A nanobody against adenylosuccinate lyase

The target is adenylosuccinate lyase from Sphingobacteriaceae, possibly a single domain of it: MTKDQLIQQLKASLTKRGSQRIADICVSEPALMHELLLLSFHHEPEIAFRAAWVLETSALQYPEGFRQNIPVFLQRYGDQSNNSCQRHFSKIMMHLLKTNAIPEPFDYAAIIEPTFVWLADEQIPVAVKANCMSILFMLRKKEDWIGEELRAQIEFLMKDGTAAIQSRGKKILHKLAAK

The starting binder is a nanobody of 126 residues: EVQLLESGGGLVQAGDSLRLSCAASGRTLSVFVMGWFRQAPGKEREFVAAISGGGRSTYYADSVKGRFTISRDNAKNTVYLQMNSLKPEDTAIYYCAAGLFHKIDTDTLAEKMQYWGQGTQVTVSS

Predicted complex (target, then binder):
């Protein structure tokens, strides 16, 4: 499958089933998985969004097929500025952290810094902020200041946040208070 | 709501040291990129130093490398600029600035800064 053919498939794919189909094709071709990652930065937001969706599906369902792309994904994580793509990227990041898939040694500042920026940025959607809270909670022991800053950011967001922010924020604050 | 207040400026002799402080209020700035800029009379404002949100990365203008050190104390919500071996060319108003972003490109840094202090005068005589 060529890059142009992949783009046409992404444009036609509007459903979970379509995203699954493209993910299945890409799992056997590491070069196509890499191309999905690059397309998630495409200047046309719809192409970028659908590429990021398929990339998430692939990373979560076929972690062995995604493994070769983990270094580039980590390198480009903070560069993602499309809010729909940030949602998918943050879900991939949660998965990598939960499954201990990040190769060591790794400078976690490359993830912590952009994740705090997304959490603090008023323009970032609630779904992304919820994922950011979970990511930062999972990374809290990398440096002593992270847990305290996460608490401060959540408390600030909850002052006039949506029901979703209140619910997720309360859960994370409760976990932070536990030793 | 975020306010930045510089202090520690003054009149010193060439070769002296001086430490500038930038205290932040209104919001914890530990995730912000912090920077120092300076403007000499009749010149454009120029970049001096920057420090990343976690404090792990520092950046300096070529004219101050090896002489100036930027640091931050997140517990005190304060950023410092230690200035050693001061030269008459360092005479300027020094401004503290903060911005919420993670990538530091010193050529575009000033345009990305969201908050600026009022400045503190540093004068270095021969």
């Amino acid at each position: 499958m060529t890059k142009d053919q992949l783009i046409q498939q992404l444009k036609a794919s509007l459903t979970k089933r379509g995203s699954q189909r493209i993910a299945d094709i890409c799992v056997s071709e590491p070069a196509l998985m890499h191309e999905l990652l690059l397309l998630s930065f495409h200047h046309e937001p719809e192409i970028a969004f659908r590429a990021a969706w398929v990339l998430e599906t692939s990373a979560l369902q076929y972690p062995e097929g995604f493994r070769q792309n983990i270094p580039v994904f980590l390198q480009r994580y903070g560069d993602q500025s499309n809010n729909s793509c940030q949602r998918h990227f943050s879900k991939i990041m949660m998965h990598l952290l939960k499954t201990n898939a990040i190769p060591e040694p790794f400078d976690y500042a490359a993830i912590i810094e952009p994740t705090f920026v997304w959490l603090a940025d008023e323009q970032i959607p609630v779904a992304v902020k919820a994922n950011c809270m979970s990511i930062l909670f999972m990374l809290r022991k990398k440096e002593d200041w992270i847990g305290e800053e996460l608490r401060a950011q959540i408390e600030f967001l909850m002052k006039d946040g949506t029901a979703a922010i209140q619910s997720r924020g309360k859960k994370i604050l409760h976990k932070l208070a536990a030793k | 709501e975020v306010q930045l207040l510089e202090s520690g400026g003054g009149l010193v002799q060439a070769g002296d040291s001086l430490r500038l402080s930038c205290a932040a209020s209104g919001r914890t700035l530990s995730v912000f990129v912090m920077g120092w800029f300076r403007q000499a009379p009749g010149k454009e404002r120029e970049f001096v130093a920057a420090i990343s949100g976690g404090g792990r990365s520092t950046y300096y203008a070529d004219s101050v490398k090896g002489r100036f050190t930027i640091s931050r104390d997140n517990a005190k919500n304060t950023v410092y600029l230690q200035m050693n071996s001061l030269k008459p060319e360092d005479t300027a108003i020094y401004y503290c600035a903060a911005g919420l972003f993670h990538k530091i490109d010193t050529d575009t840094l000033a345009e990305k800064m969201q908050y600026w202090g009022q400045g503190t005068q540093v004068t270095v005589s021969s």

The site on the target is mostly helical, with loops supplying D107, D121 and E143. It combines nonpolar residues, including F116, V117, A120 and W145, with acidic ones such as D79, E113 and E149. Residues are numbered sequentially along each chain, without an antibody numbering scheme. All structures and binding effects here are computed and would have to be confirmed by experiment.

In the starting binder, CDR1 hydrogen-bonds to target Q153 through R27 and to E149 through S30, while its V31 rests against F116 and E149. In CDR2, R56 forms salt bridges with target D107 and E143. CDR3 contributes L100, H102 and K103. This design serves as the first lead.

1. Substituting R to H at position 56, L to W at position 100 and H to Y at position 102 gives a far poorer predicted binder. In the lead, binder L100 lies against target V117, A120 and D121, and H102 hydrogen-bonds to the backbone of target G78. The variant has no reliable pose. Larger rings may crowd these contacts, and a mostly neutral histidine is unlikely to replace the salt bridges of R56.

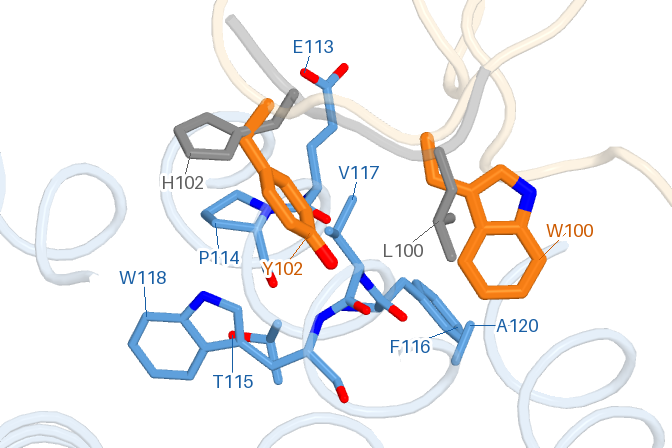
H to Y at position 102 and L to W at position 100, laid onto the earlier pose near target E113, P114, V117 and A120, with old side chains gray, new ones orange and target residues blue. In every panel, a dashed line is a polar contact in that particular model; the discussion ignores those that don't recur across predictions.

2. With S to G at position 52, L to P at position 100 and K to V at position 103, the variant comes out far behind in the prediction. Its placement is uncertain. Binder S52 only grazes target E113, but K103 forms a salt bridge with target D79 that valine cannot make. Proline may also bend CDR3 while giving up the reach of leucine.

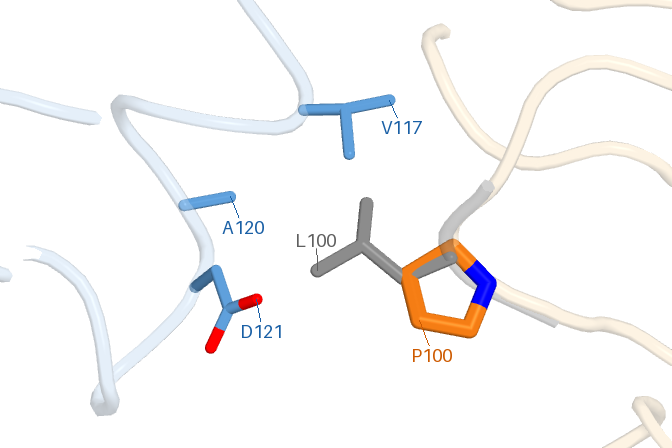
L to P at position 100, superposed on the earlier pose beside target V117, A120 and D121.

3. The variant carrying G to L at position 54, L to Y at position 100 and H to L at position 102 underperforms in silico. No dependable complex emerges. In the lead, binder H102 lies against target G78, E113 and P114, and a leucine side chain could not keep its hydrogen bond. Added bulk at the other positions may contribute.

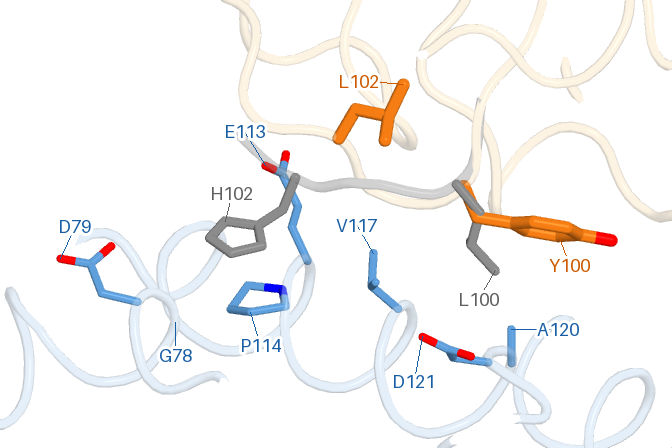
L to Y at position 100 and H to L at position 102, laid onto the earlier pose near target G78, P114 and V117.

4. Pairing R to S at position 56 with L to F at position 100 is computed to be highly unfavorable. The binding geometry is unresolved. Serine has neither the length nor the charge to pair with target D107 and E143, and a rigid phenyl ring may fit less well than leucine against target V117 and A120.

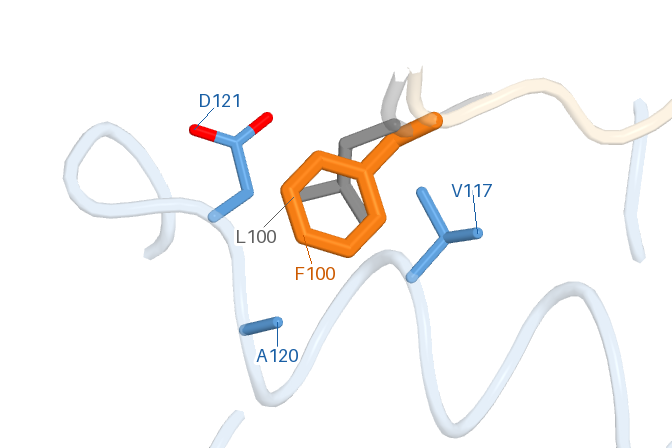
L to F at position 100, superposed on the earlier pose with target V117, A120 and D121.

5. R to G at position 27, T to I at position 28 and L to V at position 100 make a variant that is far inferior by the score. It cannot be placed with confidence. Glycine removes the side chain of binder R27, a hydrogen-bond partner of target Q153, whereas T28 only brushes target E149. Valine keeps position 100 nonpolar but may be too short.

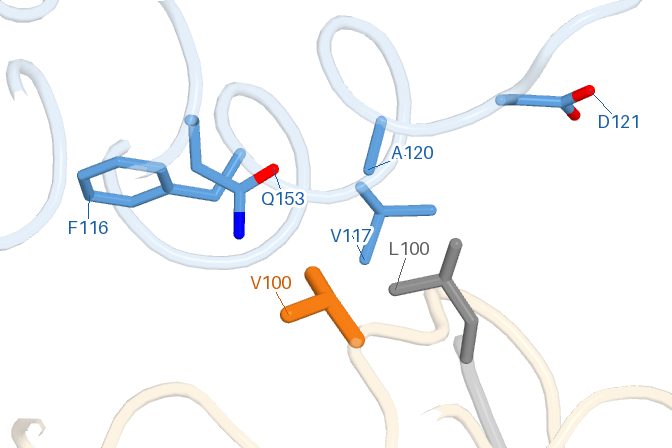
L to V at position 100, with target F116, V117, A120 and D121.

6. Combining T to I at position 28, L to F at position 100 and F to E at position 101 yields a much poorer predicted binder. No trustworthy pose is found. Binder F101 has only slight contact with target V117, but glutamate there brings negative charge toward an already acidic surface. Repulsion could compound the loss of L100.

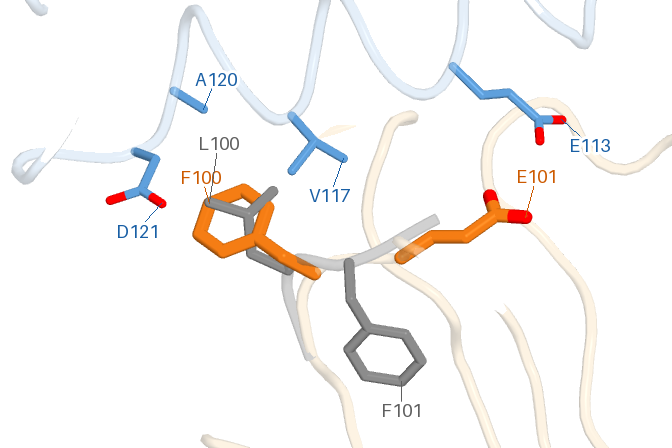
L to F at position 100 and F to E at position 101, laid onto the earlier pose near target E113, V117 and D121.

7. The substitutions R to I at position 27, R to Y at position 56 and K to N at position 103 leave the variant far behind in the prediction. Its orientation on the target is unclear. Each removes a positive charge, including those paired with target D79, D107 and E143, so weaker electrostatic attraction is a plausible cause.

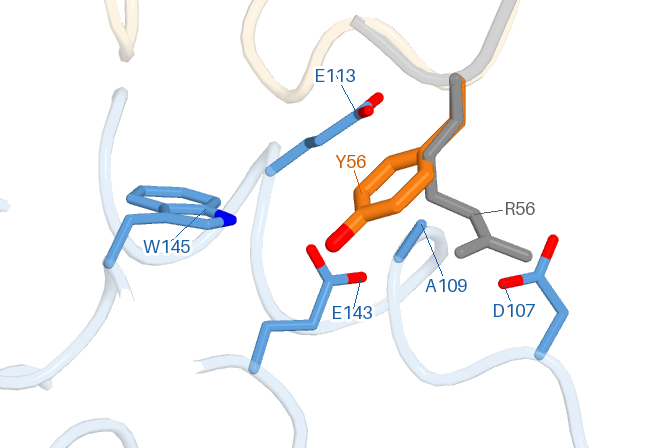
R to Y at position 56, superposed on the earlier pose among target D107, A109 and E143.

8. With R to L at position 56 and H to I at position 102, the variant underperforms badly in silico. It adopts no convincing pose, although binder L100 is intact. Aliphatic side chains cannot reproduce the salt bridges to target D107 and E143 or the hydrogen bond to G78, which suggests that nonpolar contact is insufficient here. The starting design remains the current lead.

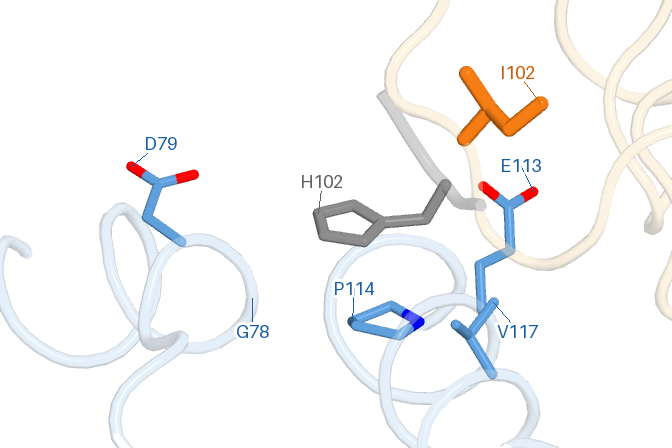
H to I at position 102, laid onto the earlier pose beside target G78, E113 and P114.

9. V to I at position 31, S to K at position 57 and T to I at position 106 produce a better predicted binder. Binder I31 sits against target F116 and E149, as valine did, and positions 57 and 106 make no steady target contact before or after. The contacts do not explain the gain, though the added lysine might suit the acidic site from a distance. All three substitutions pass into the current lead.

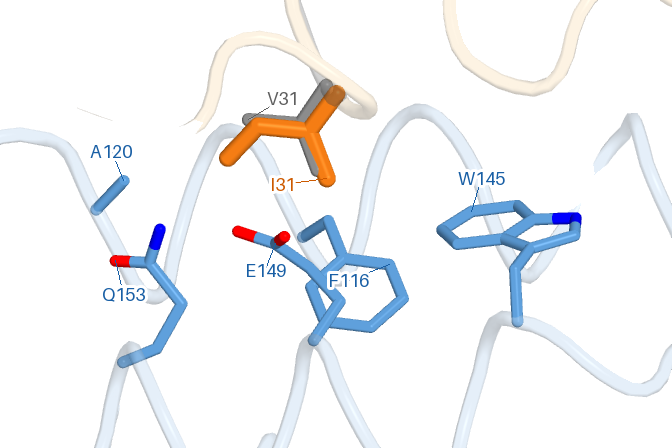
V to I at position 31, with target F116, E149 and nearby residues.

10. The variant with S to K at position 30, I to Y at position 31 and H to W at position 102 is inferior by the score. Binder K30 replaces the hydrogen bond to target E149 with a salt bridge. Y31 adds contact with target A120 and Q153 and hydrogen-bonds to E149, while binder R27 gains a salt bridge with target E122. However, W102 keeps the packing of histidine without its bond to target G78, and binder R56 loses its salt bridge with D107. These losses may outweigh the new contacts, and the lead stands.

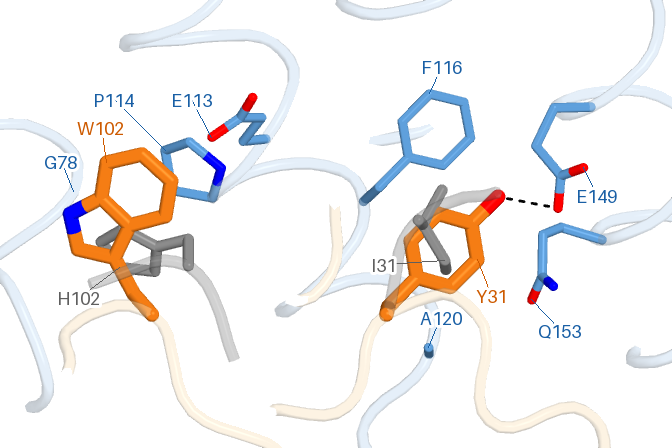
H to W at position 102 and I to Y at position 31, with target G78, P114, F116 and E149.

11. Substituting S to N at position 30 and S to R at position 52 is computed to be strongly unfavorable. The complex is too uncertain to assign contacts. Asparagine may not reproduce the hydrogen bond from binder S30 to target E149. Arginine at position 52 has a suitable charge for nearby target E113 but may lack room.

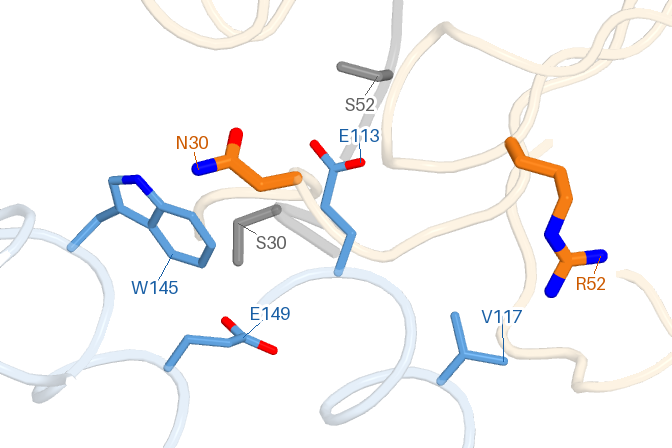
S to N at position 30 and S to R at position 52, with target E113, W145 and E149.

12. With I to V at position 31 and G to H at position 54, the variant comes out far ahead in the prediction. Binder V31, the original residue, keeps the contacts with target F116 and E149. Where G54 only skimmed target W145, H54 lies against W145 and E149 and hydrogen-bonds to E149. A ring that can also donate a hydrogen bond suits this aromatic and acidic patch and is the likelier source of the gain, although it is not tested alone. This variant becomes the current lead, retaining K57 and I106.

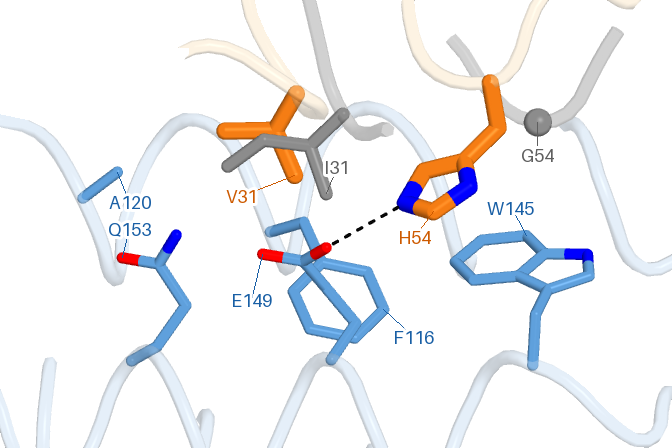
I to V at position 31 and G to H at position 54, with target F116, W145 and E149.

13. H to Y at position 54, R to K at position 56 and L to Y at position 100 give a variant that underperforms severely in silico. No credible binding mode is found. In the current lead, binder R56 pairs with target E113 as well as D107 and E143, and lysine may be unable to span these acids as a broad guanidinium group does. Either tyrosine could also be too large.

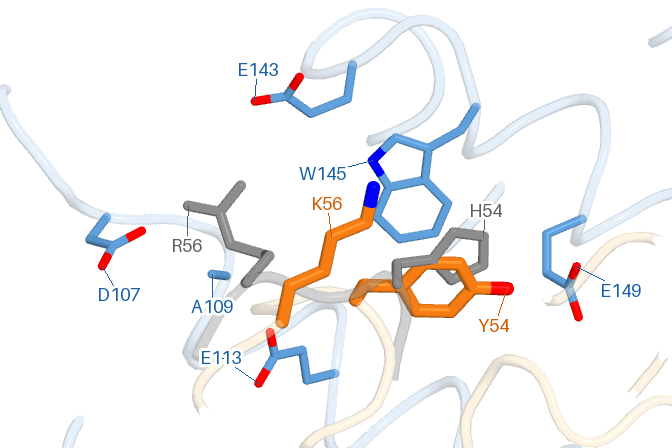
H to Y at position 54 and R to K at position 56, with target D107, E113, E143, W145 and E149.

14. The combination of L to F at position 29, H to L at position 54 and L to G at position 100 is far inferior by the score. Its pose is indeterminate. Binder L29 has no steady target contact, so its replacement might act through loop shape. More directly, L54 cannot hydrogen-bond to target E149, and G100 has no side chain to cover target V117 and A120.

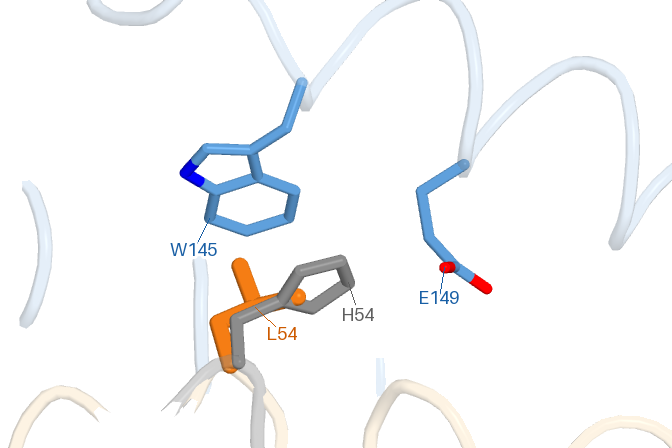
H to L at position 54, superposed on the earlier pose next to target W145 and E149.

15. G to L at position 26 with S to G at position 30 makes a poorer predicted binder. Binder position 26 stays clear of steady target contact. At position 30, the hydrogen bond to target E149 dwindles to a faint touch. The missing hydroxyl is the simplest explanation, though either substitution could alter the CDR1 backbone.

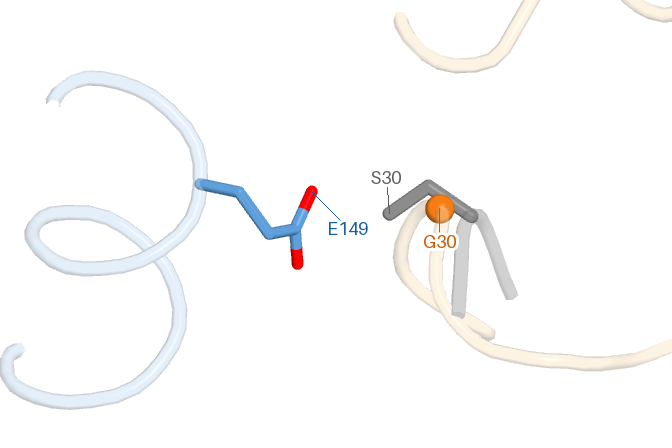
S to G at position 30, opposite target E149.

16. With S to F at position 30 and V to I at position 31, the variant falls far behind in the prediction. Binder I31 keeps the contacts of valine. F30 lies against target W145 and E149 but gives up the hydrogen bond, and binder H54 loses both its bond and its packing with E149. The phenyl ring appears to compete with histidine for the same patch.

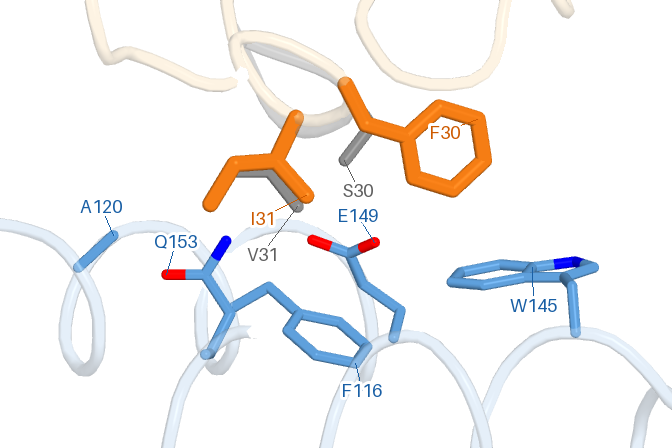
V to I at position 31 and S to F at position 30, with target F116, W145 and E149.

17. R to L at position 27 together with L to R at position 100 is computed to be very unfavorable. The variant has no well-defined pose. In the current lead, binder R27 hydrogen-bonds to the backbone of target A120 and rests on F156, and a leucine side chain cannot supply that bond. Arginine at position 100 would be near target D121, but may also put charge against nonpolar V117 and A120.

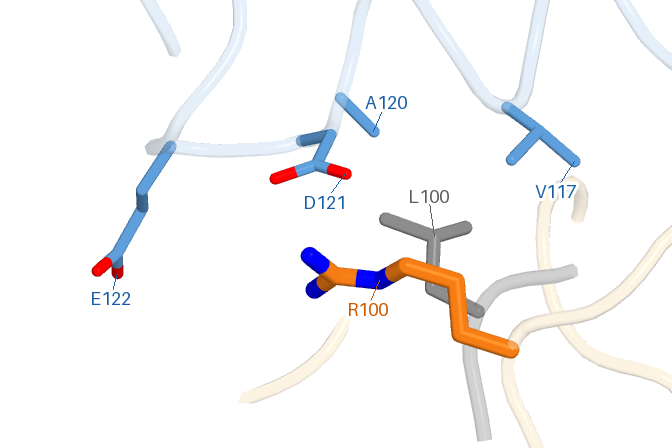
L to R at position 100, with target V117, A120, D121 and E122.

The best design overall is variant 12, which differs from the start by G to H at position 54, S to K at position 57 and T to I at position 106. It is a far better predicted binder than the start, with moderate confidence in the modelled interface.

Its sequence is: EVQLLESGGGLVQAGDSLRLSCAASGRTLSVFVMGWFRQAPGKEREFVAAISGHGRKTYYADSVKGRFTISRDNAKNTVYLQMNSLKPEDTAIYYCAAGLFHKIDIDTLAEKMQYWGQGTQVTVSS

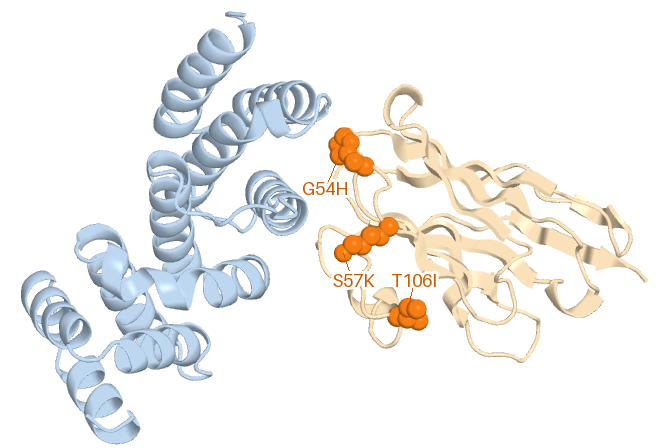
The final complex, with the target pale blue, the binder pale orange and the side chains that differ from the start as orange spheres.

For this target, the predictions favor positive charge at the acidic margins of the site: binder R56 against target D107, E113 and E143, and binder K103 against D79. They favor leucine at binder position 100, over target V117 and A120. Every variant that replaces R56, L100 or K103 loses a reliable pose, although each carries other substitutions, so individual contributions remain inferences.

Around target E149, the predictions favor a small hydrogen-bonding serine at binder position 30, a compact nonpolar residue at position 31 beside target F116, and histidine at position 54 against target W145. Binder H102 and R27 supply hydrogen bonds to the target backbone at G78 and A120, respectively. The predictions disfavor bulk at position 30, removal of the paired positive charges, and trading hydrogen-bond donors for purely nonpolar side chains.